User: What is the target, and where is the site?

Expert: It is a DUF982 domain-containing protein from Rhizobiaceae, possibly just one domain of it. The site is mostly helical surface, with adjoining loops.

User: The binder is an antibody Fv, and these are the sequences.

Target: MLVNRWEKPLILERDGLRVTITSTEEGVNWLAHEPGQANQAWQHAWQTCRAVHEGRLPAEEARSAVLLAAANRRH

Starting design: VH: EVQLVQSGAEVKKPGESLKISCKGSGYTFTDGFIAWVRQMPGKGLEWMGMIIPYFLMARYSPSFQGQVTISADKSITTAYLQWSSLKASDTAMYYCARTMEINYRILAYWGQGTLVTVSS VL: DIVMTQTPLSSPVTLGQPASISCRSSQSLDYDEDDIDLSWLQQRPGQPPRLLIYKASDRASGVPDRFSGSGAGTDFTLKISRVEAEDVGVYYCMQVYRLPQTFGGGTKVEIK

Here is the predicted structure of the unmutated complex.
């Protein structure tokens, strides 16, 4: 079981439904479902999750990057 | 040039295991996703699931969850689709497809297909 | 799951005449004005699928300009301005908005 868990979960929204994300791996899954993947915030979050996966950054960096990507959605 | 080359056709009996392959070349293997798509004889296309090669994370359509295993080996740039126990209803053509590098949702490159025939 | 509905099921066409294929989704595929999550695929007889159109209207590399896609929201159209013999095959719309990705039932284009 590979887990880079966050101390504080993210609570995000998709199609009006609450989605709770608690780890970098769940963050990757959320990003993979998201549109707008050419977007700079999405790309930054993706690369940050990769760095966390490789042990180059702490897991909380991925949390912050995923939150930013979600906040930059255009709706 | 981006290429996806799939393993050859298979003739199997019910209950046998099978692992088919999709080898990518001409691109950085971890920069996109590989999806598997089923086409039953005379039918349309069905998205089975995908592998995220960088993380070795597979995601499945609910219809295929628990029915197959999707995996990859980064060292030989190959994705796999695997059954532990084949059924006659698994007779189909199976395609792998690769996403664009900067849009991981668009299936831009397709393998030639692997025909799997399961019969007594 | 997002349901994709194609019409017609079969489109027999005289060579050189236009063909038009409709696709409807059970929910909007618009992320924003620049990112509409619909693709069109062509499958010639005995061949794998081939990407024709992505983002509803962008032609993939090597696709002739007689193919055009249009639409937004839930209604999409693929047009072939002048059908050629090589255009025979089955055409699928495909939503890439969210997982699982899903396809329309297909439209067979054939020469009458």

How should I read the results?

Expert: All structures and binding effects here come from computation, not experiment. H: and L: mark the binder's heavy and light chains, each numbered sequentially, and target residues have no prefix. Each variant is made from and compared with the reference, the best design so far.

User: In the starting design, L:Tyr31 in CDR-L1 rests on Pro35 and Gly36, and L:Arg98 in CDR-L3 forms a salt bridge with Asp15. Is L:Y31S/L:R98D likely to make the binder stickier?

Expert: No, likely far less sticky. No reliable bound arrangement emerges. Losing the ring and placing an acid near Asp15 could both hurt, but their effects cannot be separated here.

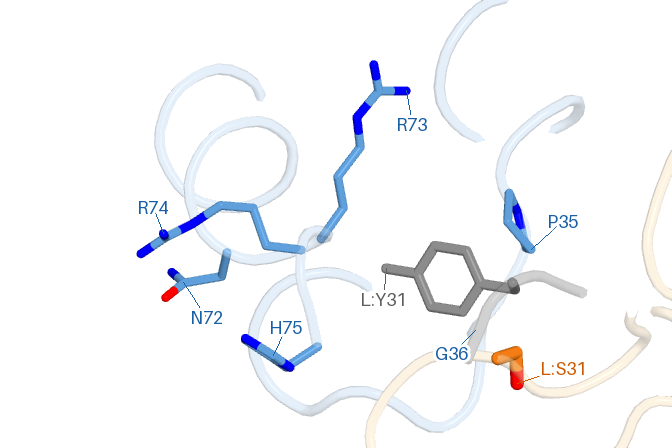
L:Y31S near Pro35, Gly36 and Arg74, with the old side chain gray, the new one orange and target residues blue. Only one of the repeated predictions is pictured each time, with dashes for its possible hydrogen bonds; only those that persist from model to model count as bonds in the text.

User: H:Arg105 in CDR-H3 lies against Pro35 and Gln37. Is H:R105Y likely to harm binding?

Expert: Yes, likely very harmful. The binder cannot be placed on the target with confidence. A rigid ring may follow this loop less easily than flexible arginine does.

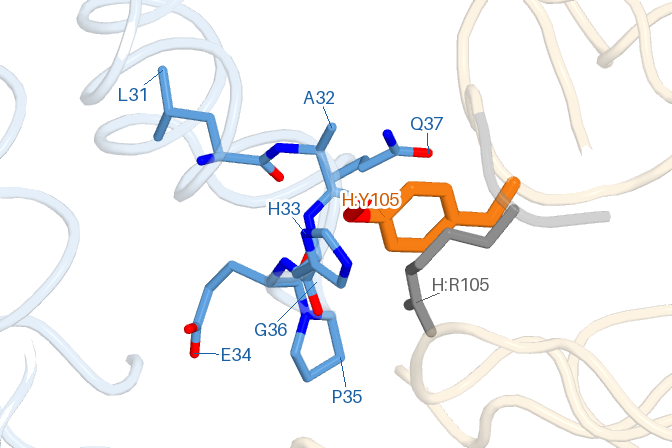
H:R105Y beside the target stretch from Leu31 to Gln37.

User: Next door, H:Tyr104 contacts Trp42 and Trp46, and its backbone hydrogen-bonds to Gln37. Does H:Y104F reduce affinity?

Expert: Yes, it reduces predicted affinity. Phenylalanine keeps those same contacts, so they do not explain why removing the hydroxyl matters.

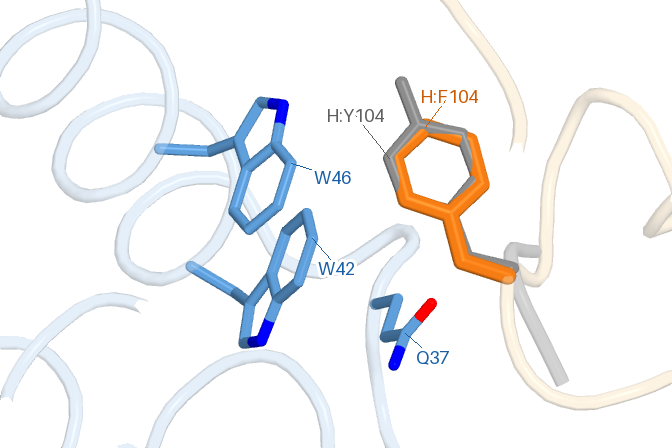
H:Y104F with Gln37, Trp42 and Trp46.

User: H:Tyr54 in CDR-H2 lies along Arg50, His53 and Glu54, hydrogen-bonding to Glu54. H:Ile102 in CDR-H3 only grazes Ala38 and Gln43. Is H:Y54E/H:I102N likely to make the binder stickier?

Expert: No, likely much less sticky, and there is no dependable model of the complex. Trading a ring for a negative charge near Glu54 is a plausible cause, though H:I102N may contribute.

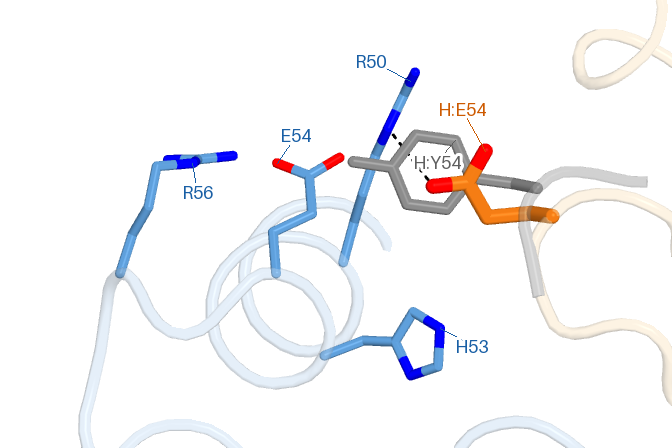
H:Y54E near Arg50, His53 and Glu54.

User: H:Phe33 in CDR-H1 sits against Trp46. Is H:F33W likely to be harmful?

Expert: No, likely beneficial, and this variant becomes the reference. Tryptophan keeps Trp46 and also reaches Ala32, so its larger ring probably fills the space better. Elsewhere, H:Tyr54 gains a hydrogen bond to the Arg50 backbone, while H:Arg105 gains one to the Ala32 backbone and leaves Pro35.

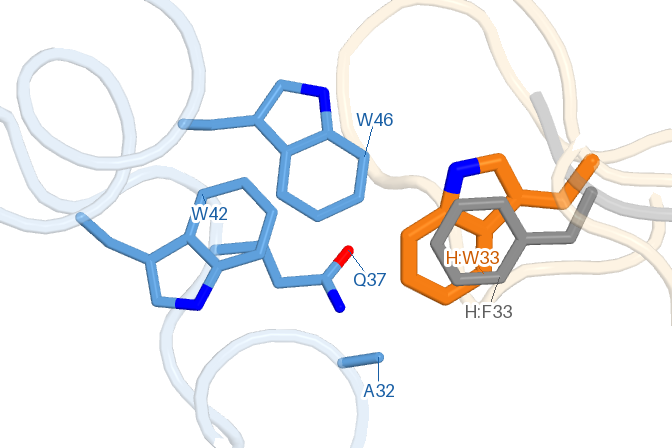
H:F33W among Ala32, Gln37, Trp42 and Trp46.

User: In this reference, H:Ile102 just brushes Gln43. Does H:I102V reduce affinity?

Expert: No, predicted affinity stays about the same, and the swap is not kept. Valine also just brushes Gln43, which suggests that the missing carbon does little. L:Tyr31 gains a hydrogen bond to the Arg74 backbone, with no evident benefit.

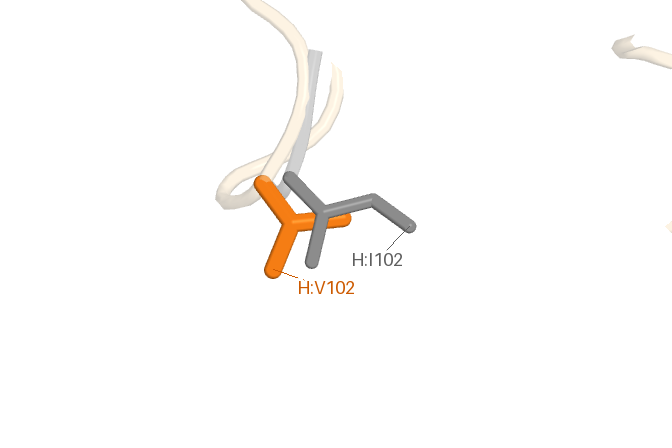
H:I102V, with no target residue near enough to be drawn.

User: H:Tyr54 still rests on Arg50, His53 and Glu54, hydrogen-bonding to Glu54 and the Arg50 backbone. Is H:Y54K likely to make the binder stickier?

Expert: No, likely far less sticky. The prediction settles on no trustworthy binding position. Lysine could in principle pair with Glu54, but it would also sit near positive Arg50, and it lacks the flat face that this patch seems to prefer.

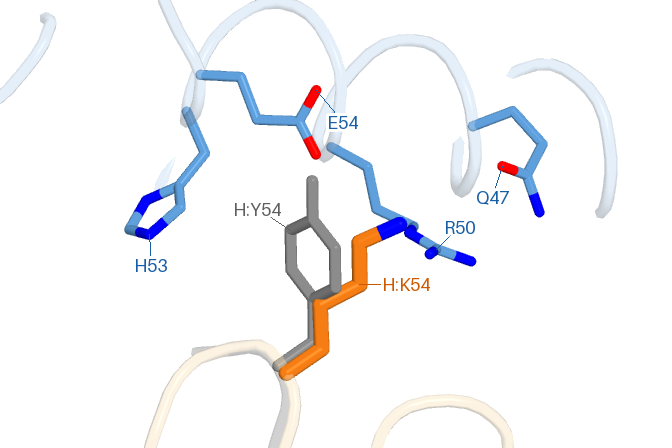
H:Y54K overlaid on the earlier design's pose, near Arg50, His53 and Glu54.

User: H:Arg105 now hydrogen-bonds to the backbone of Ala32 and Glu34 and leans on Gln37. Is H:R105S likely to harm binding?

Expert: Yes, likely harmful. Serine hydrogen-bonds to Gln37 through its side chain and backbone. In addition, H:Trp33 reaches Trp42, H:Tyr104 hydrogen-bonds to Trp46, and L:Asp32 meets Arg74. These gains apparently cannot replace arginine's long reach to the target backbone.

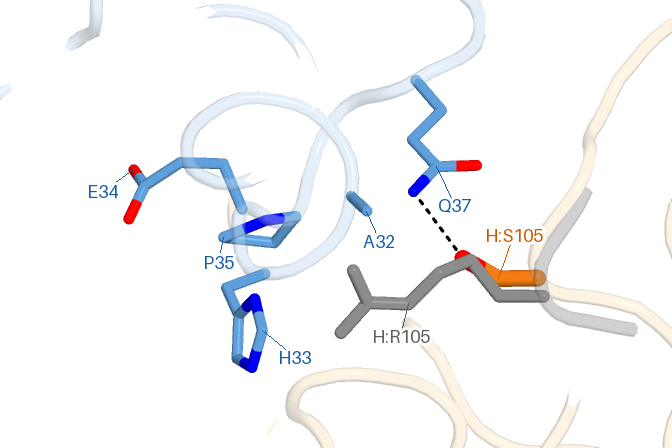
H:R105S with Ala32, Glu34 and Gln37.

User: H:Ile102 makes only glancing contact with Gln43, as does L:Asp37 in CDR-L1 with Pro35 and Gly36. Does H:I102V/L:D37Y reduce affinity?

Expert: No, it raises predicted affinity, and both swaps enter the reference. L:Tyr37 lies against Pro35 and hydrogen-bonds to the backbone of Gly36 and Gln37. H:Val102 still skims Gln43, and the bond from L:Tyr31 to Arg74 reappears. Since H:I102V alone is about neutral, the tyrosine probably supplies the gain by reaching a loop that aspartate hardly meets.

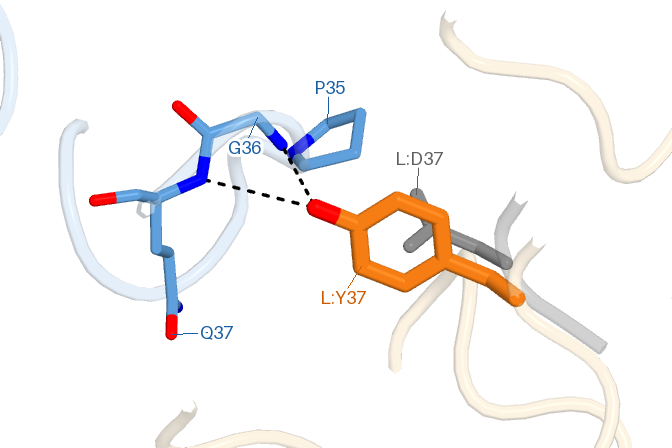
L:D37Y beside Pro35, Gly36 and Gln37.

User: H:Asp31 in CDR-H1 forms a salt bridge with Arg50. Is H:D31L likely to make the binder stickier?

Expert: No, likely much less sticky. Leucine scarcely contacts Arg50, so the swap appears to give up a charge pair with almost no packing in return.

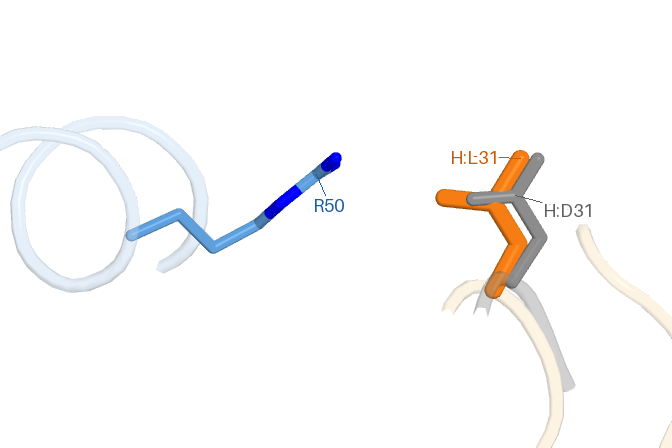
H:D31L next to Arg50.

User: H:Trp33 covers Ala32 and Trp46. Is the reversal H:W33F likely to be harmful?

Expert: Yes, likely harmful. Phenylalanine holds Trp46 but loses Ala32, while H:Arg105 picks up packing against Glu34. The larger ring again seems the better fit.

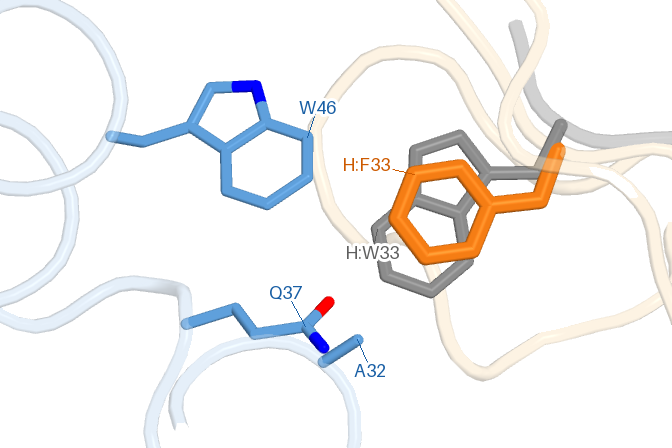
H:W33F with Ala32, Gln37 and Trp46.

User: In the current reference, H:Arg105 hydrogen-bonds to the backbone of Ala32, His33 and Glu34 and contacts Gln37. Does H:R105Y reduce affinity in this setting?

Expert: Yes, it reduces predicted affinity. This time a bound arrangement emerges, with tyrosine against Ala32 and Gln37 and hydrogen-bonded to the Ala32 backbone. The bonds to His33 and Glu34 are gone, probably because a hydroxyl cannot serve a run of carbonyls as arginine's guanidinium group can.

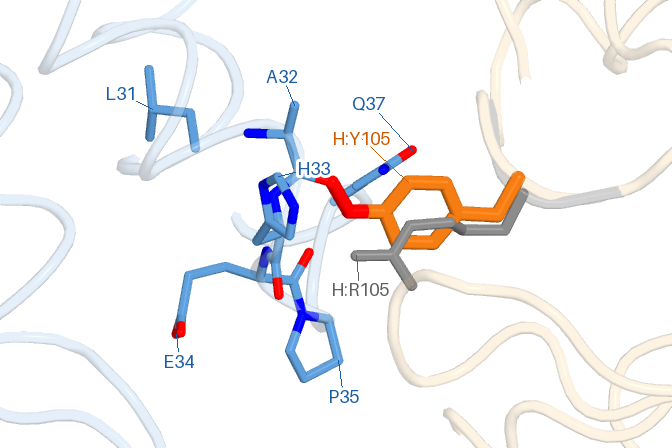
H:R105Y near Ala32, His33, Glu34 and Gln37.

User: H:Met57 in CDR-H2 nestles against Glu25, Val28 and Asn29. Is H:M57K likely to make the binder stickier?

Expert: No, likely far less sticky. Lysine forms a salt bridge with Glu25 and keeps Asn29, but loses Val28. The new charge pair probably cannot repay the lost hydrophobic contact and the cost of drawing a charge out of water.

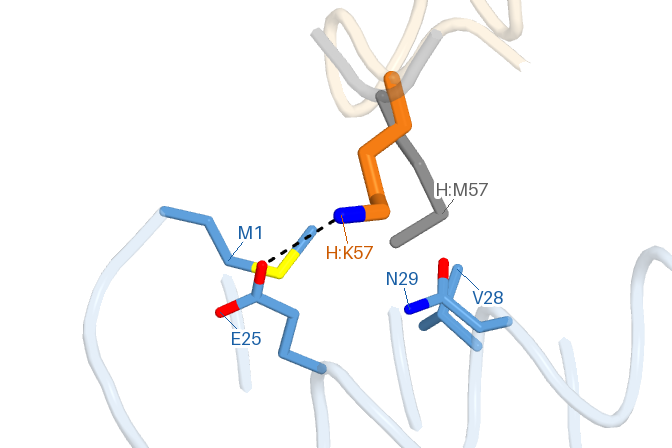
H:M57K with Glu25, Val28 and Asn29.

User: H:Tyr54 has its ring against Arg50, His53 and Glu54, plus the hydrogen bond to Glu54. Is H:Y54F likely to harm binding?

Expert: No, likely beneficial, and this becomes the reference. Phenylalanine keeps the packing without the hydrogen bond. The contacts alone do not explain the gain, but the hydroxyl may cost more to strip of water than its bond returns.

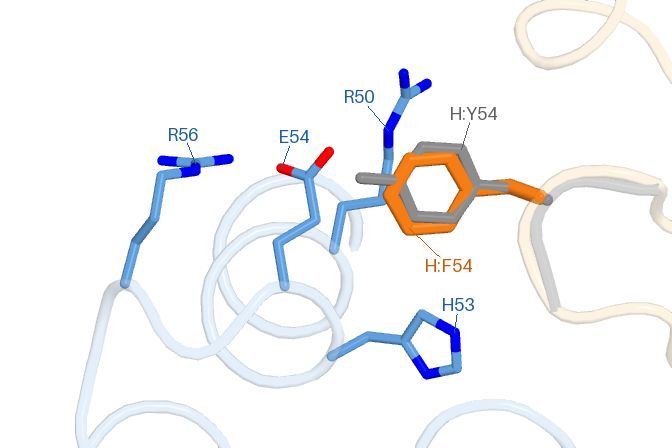
H:Y54F beside Arg50, His53 and Glu54.

User: H:Phe54 now spans Arg50, His53 and Glu54. Does H:F54V reduce affinity?

Expert: Yes, predicted affinity falls sharply. Valine retains only Arg50. New hydrogen bonds from H:Thr30 to Arg50 and from the H:Val102 backbone to Gln43 do not compensate. Being hydrophobic seems insufficient here without the breadth of a ring.

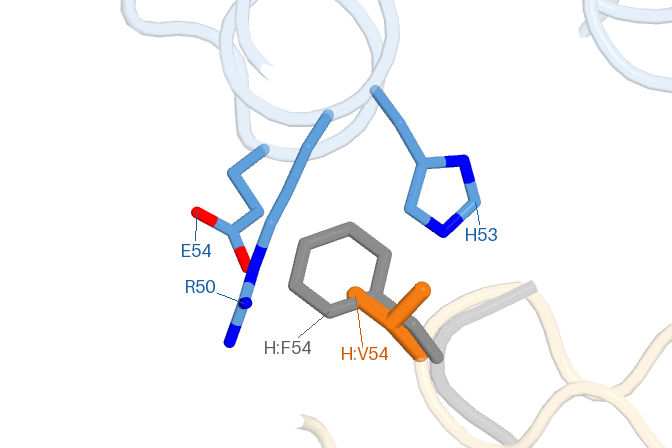
H:F54V with Arg50, His53 and Glu54.

User: Its neighbor H:Phe55 is surrounded by Val28, Trp46, Cys49, Arg50 and His53. Is H:F55Y likely to make the binder stickier?

Expert: No, likely less sticky. Tyrosine keeps Val28, Trp46 and His53 and hydrogen-bonds to the Arg50 backbone, but loses the packing against Cys49 and Arg50. H:Tyr104 also stops resting on Gln37. The hydroxyl may push the ring out of a snug seat.

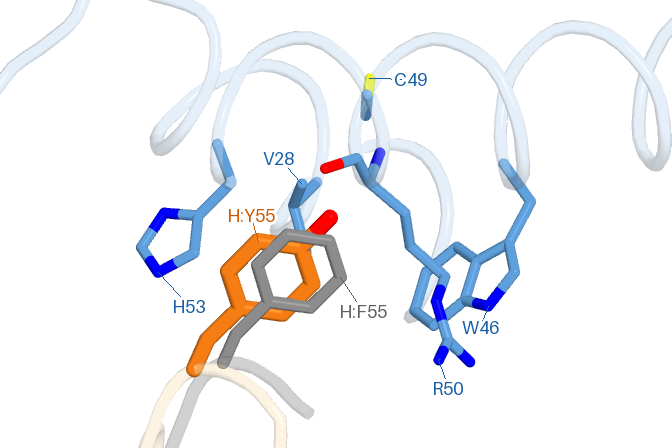
H:F55Y among Val28, Trp46, Cys49, Arg50 and His53.

User: L:Tyr97 in CDR-L3 touches Pro35. Is L:Y97F likely to be harmful?

Expert: No, likely neutral, and the reference keeps its tyrosine. Phenylalanine makes the same contact, which suggests that the hydroxyl adds little here.

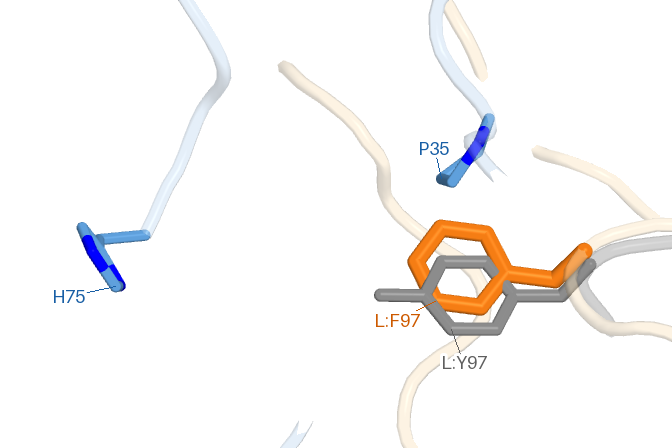
L:Y97F near Pro35 and His75.

User: H:Trp33 contacts Ala32 and Trp46. H:Tyr104 lies against Gln37, Trp42 and Trp46, with its backbone hydrogen-bonded to Gln37. Does H:W33F/H:Y104F reduce affinity?

Expert: Yes, it greatly reduces predicted affinity. H:Phe33 reaches both Ala32 and Trp46 here, and H:Phe104 loses only the packing against Gln37, so the contacts account poorly for so large a drop. Each swap is unfavorable alone in an earlier reference, and trimming both side chains around Trp46 may compound the cost.

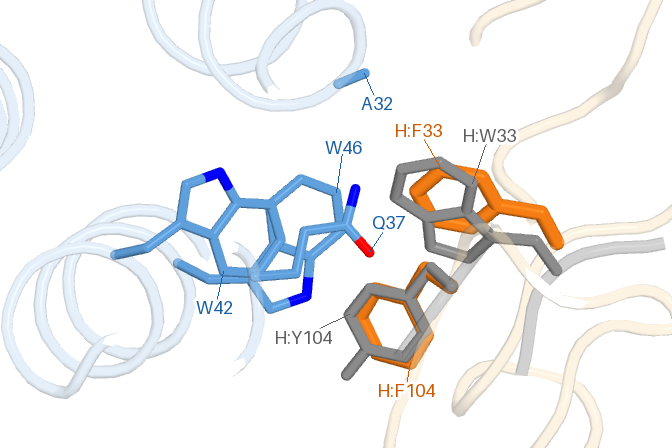
H:W33F/H:Y104F with Ala32, Gln37, Trp42 and Trp46.

User: Which design is best overall?

Expert: The one carrying H:F33W/H:Y54F/H:I102V/L:D37Y. It is predicted to bind far better than the start, and its interface is modelled with confidence.

Final design: VH: EVQLVQSGAEVKKPGESLKISCKGSGYTFTDGWIAWVRQMPGKGLEWMGMIIPFFLMARYSPSFQGQVTISADKSITTAYLQWSSLKASDTAMYYCARTMEVNYRILAYWGQGTLVTVSS VL: DIVMTQTPLSSPVTLGQPASISCRSSQSLDYDEDDIYLSWLQQRPGQPPRLLIYKASDRASGVPDRFSGSGAGTDFTLKISRVEAEDVGVYYCMQVYRLPQTFGGGTKVEIK

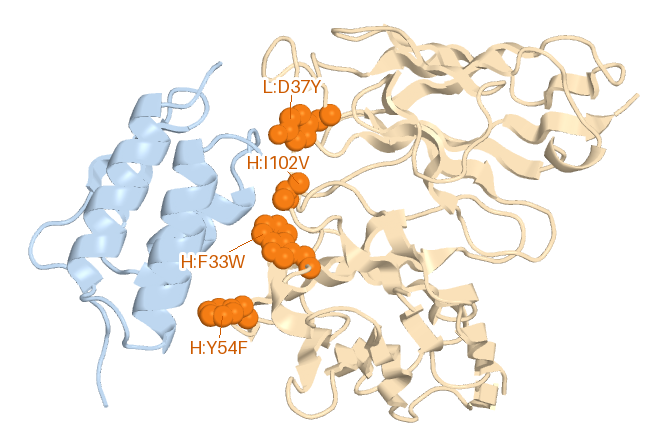
The whole final complex, with the target pale blue, the binder pale orange and the side chains that differ from the start as orange spheres.

User: What does this target want from a binder?

Expert: On the helices, the predictions favor closely fitted aromatic rings: H:Trp33 and H:Tyr104 around Trp46, H:Phe54 across Arg50, His53 and Glu54, and H:Phe55 between Val28 and Cys49. Hydroxyls need judging by position, since tyrosine is preferred at H:104, phenylalanine at H:54 and H:55, and either serves at L:97. Beside the rings, they favor acidic H:Asp31 opposite Arg50 and nonpolar H:Met57 against Val28.

From Ala32 to Gln37, they favor side chains long enough to hydrogen-bond to the target backbone, namely H:Arg105 and L:Tyr37. H:102 is peripheral and accepts isoleucine or valine. L:Tyr31 and L:Arg98 look worth keeping, though they are only changed together. H:Ile52, H:Arg59 and L:Leu99 also contact the target, but no variant tests them.

The predictions argue against a charged or small residue at H:54, lysine at H:57, a smaller ring at H:33, and giving up H:Asp31 or H:Arg105. They also disfavor gaining a hydrogen bond or salt bridge at the expense of existing packing.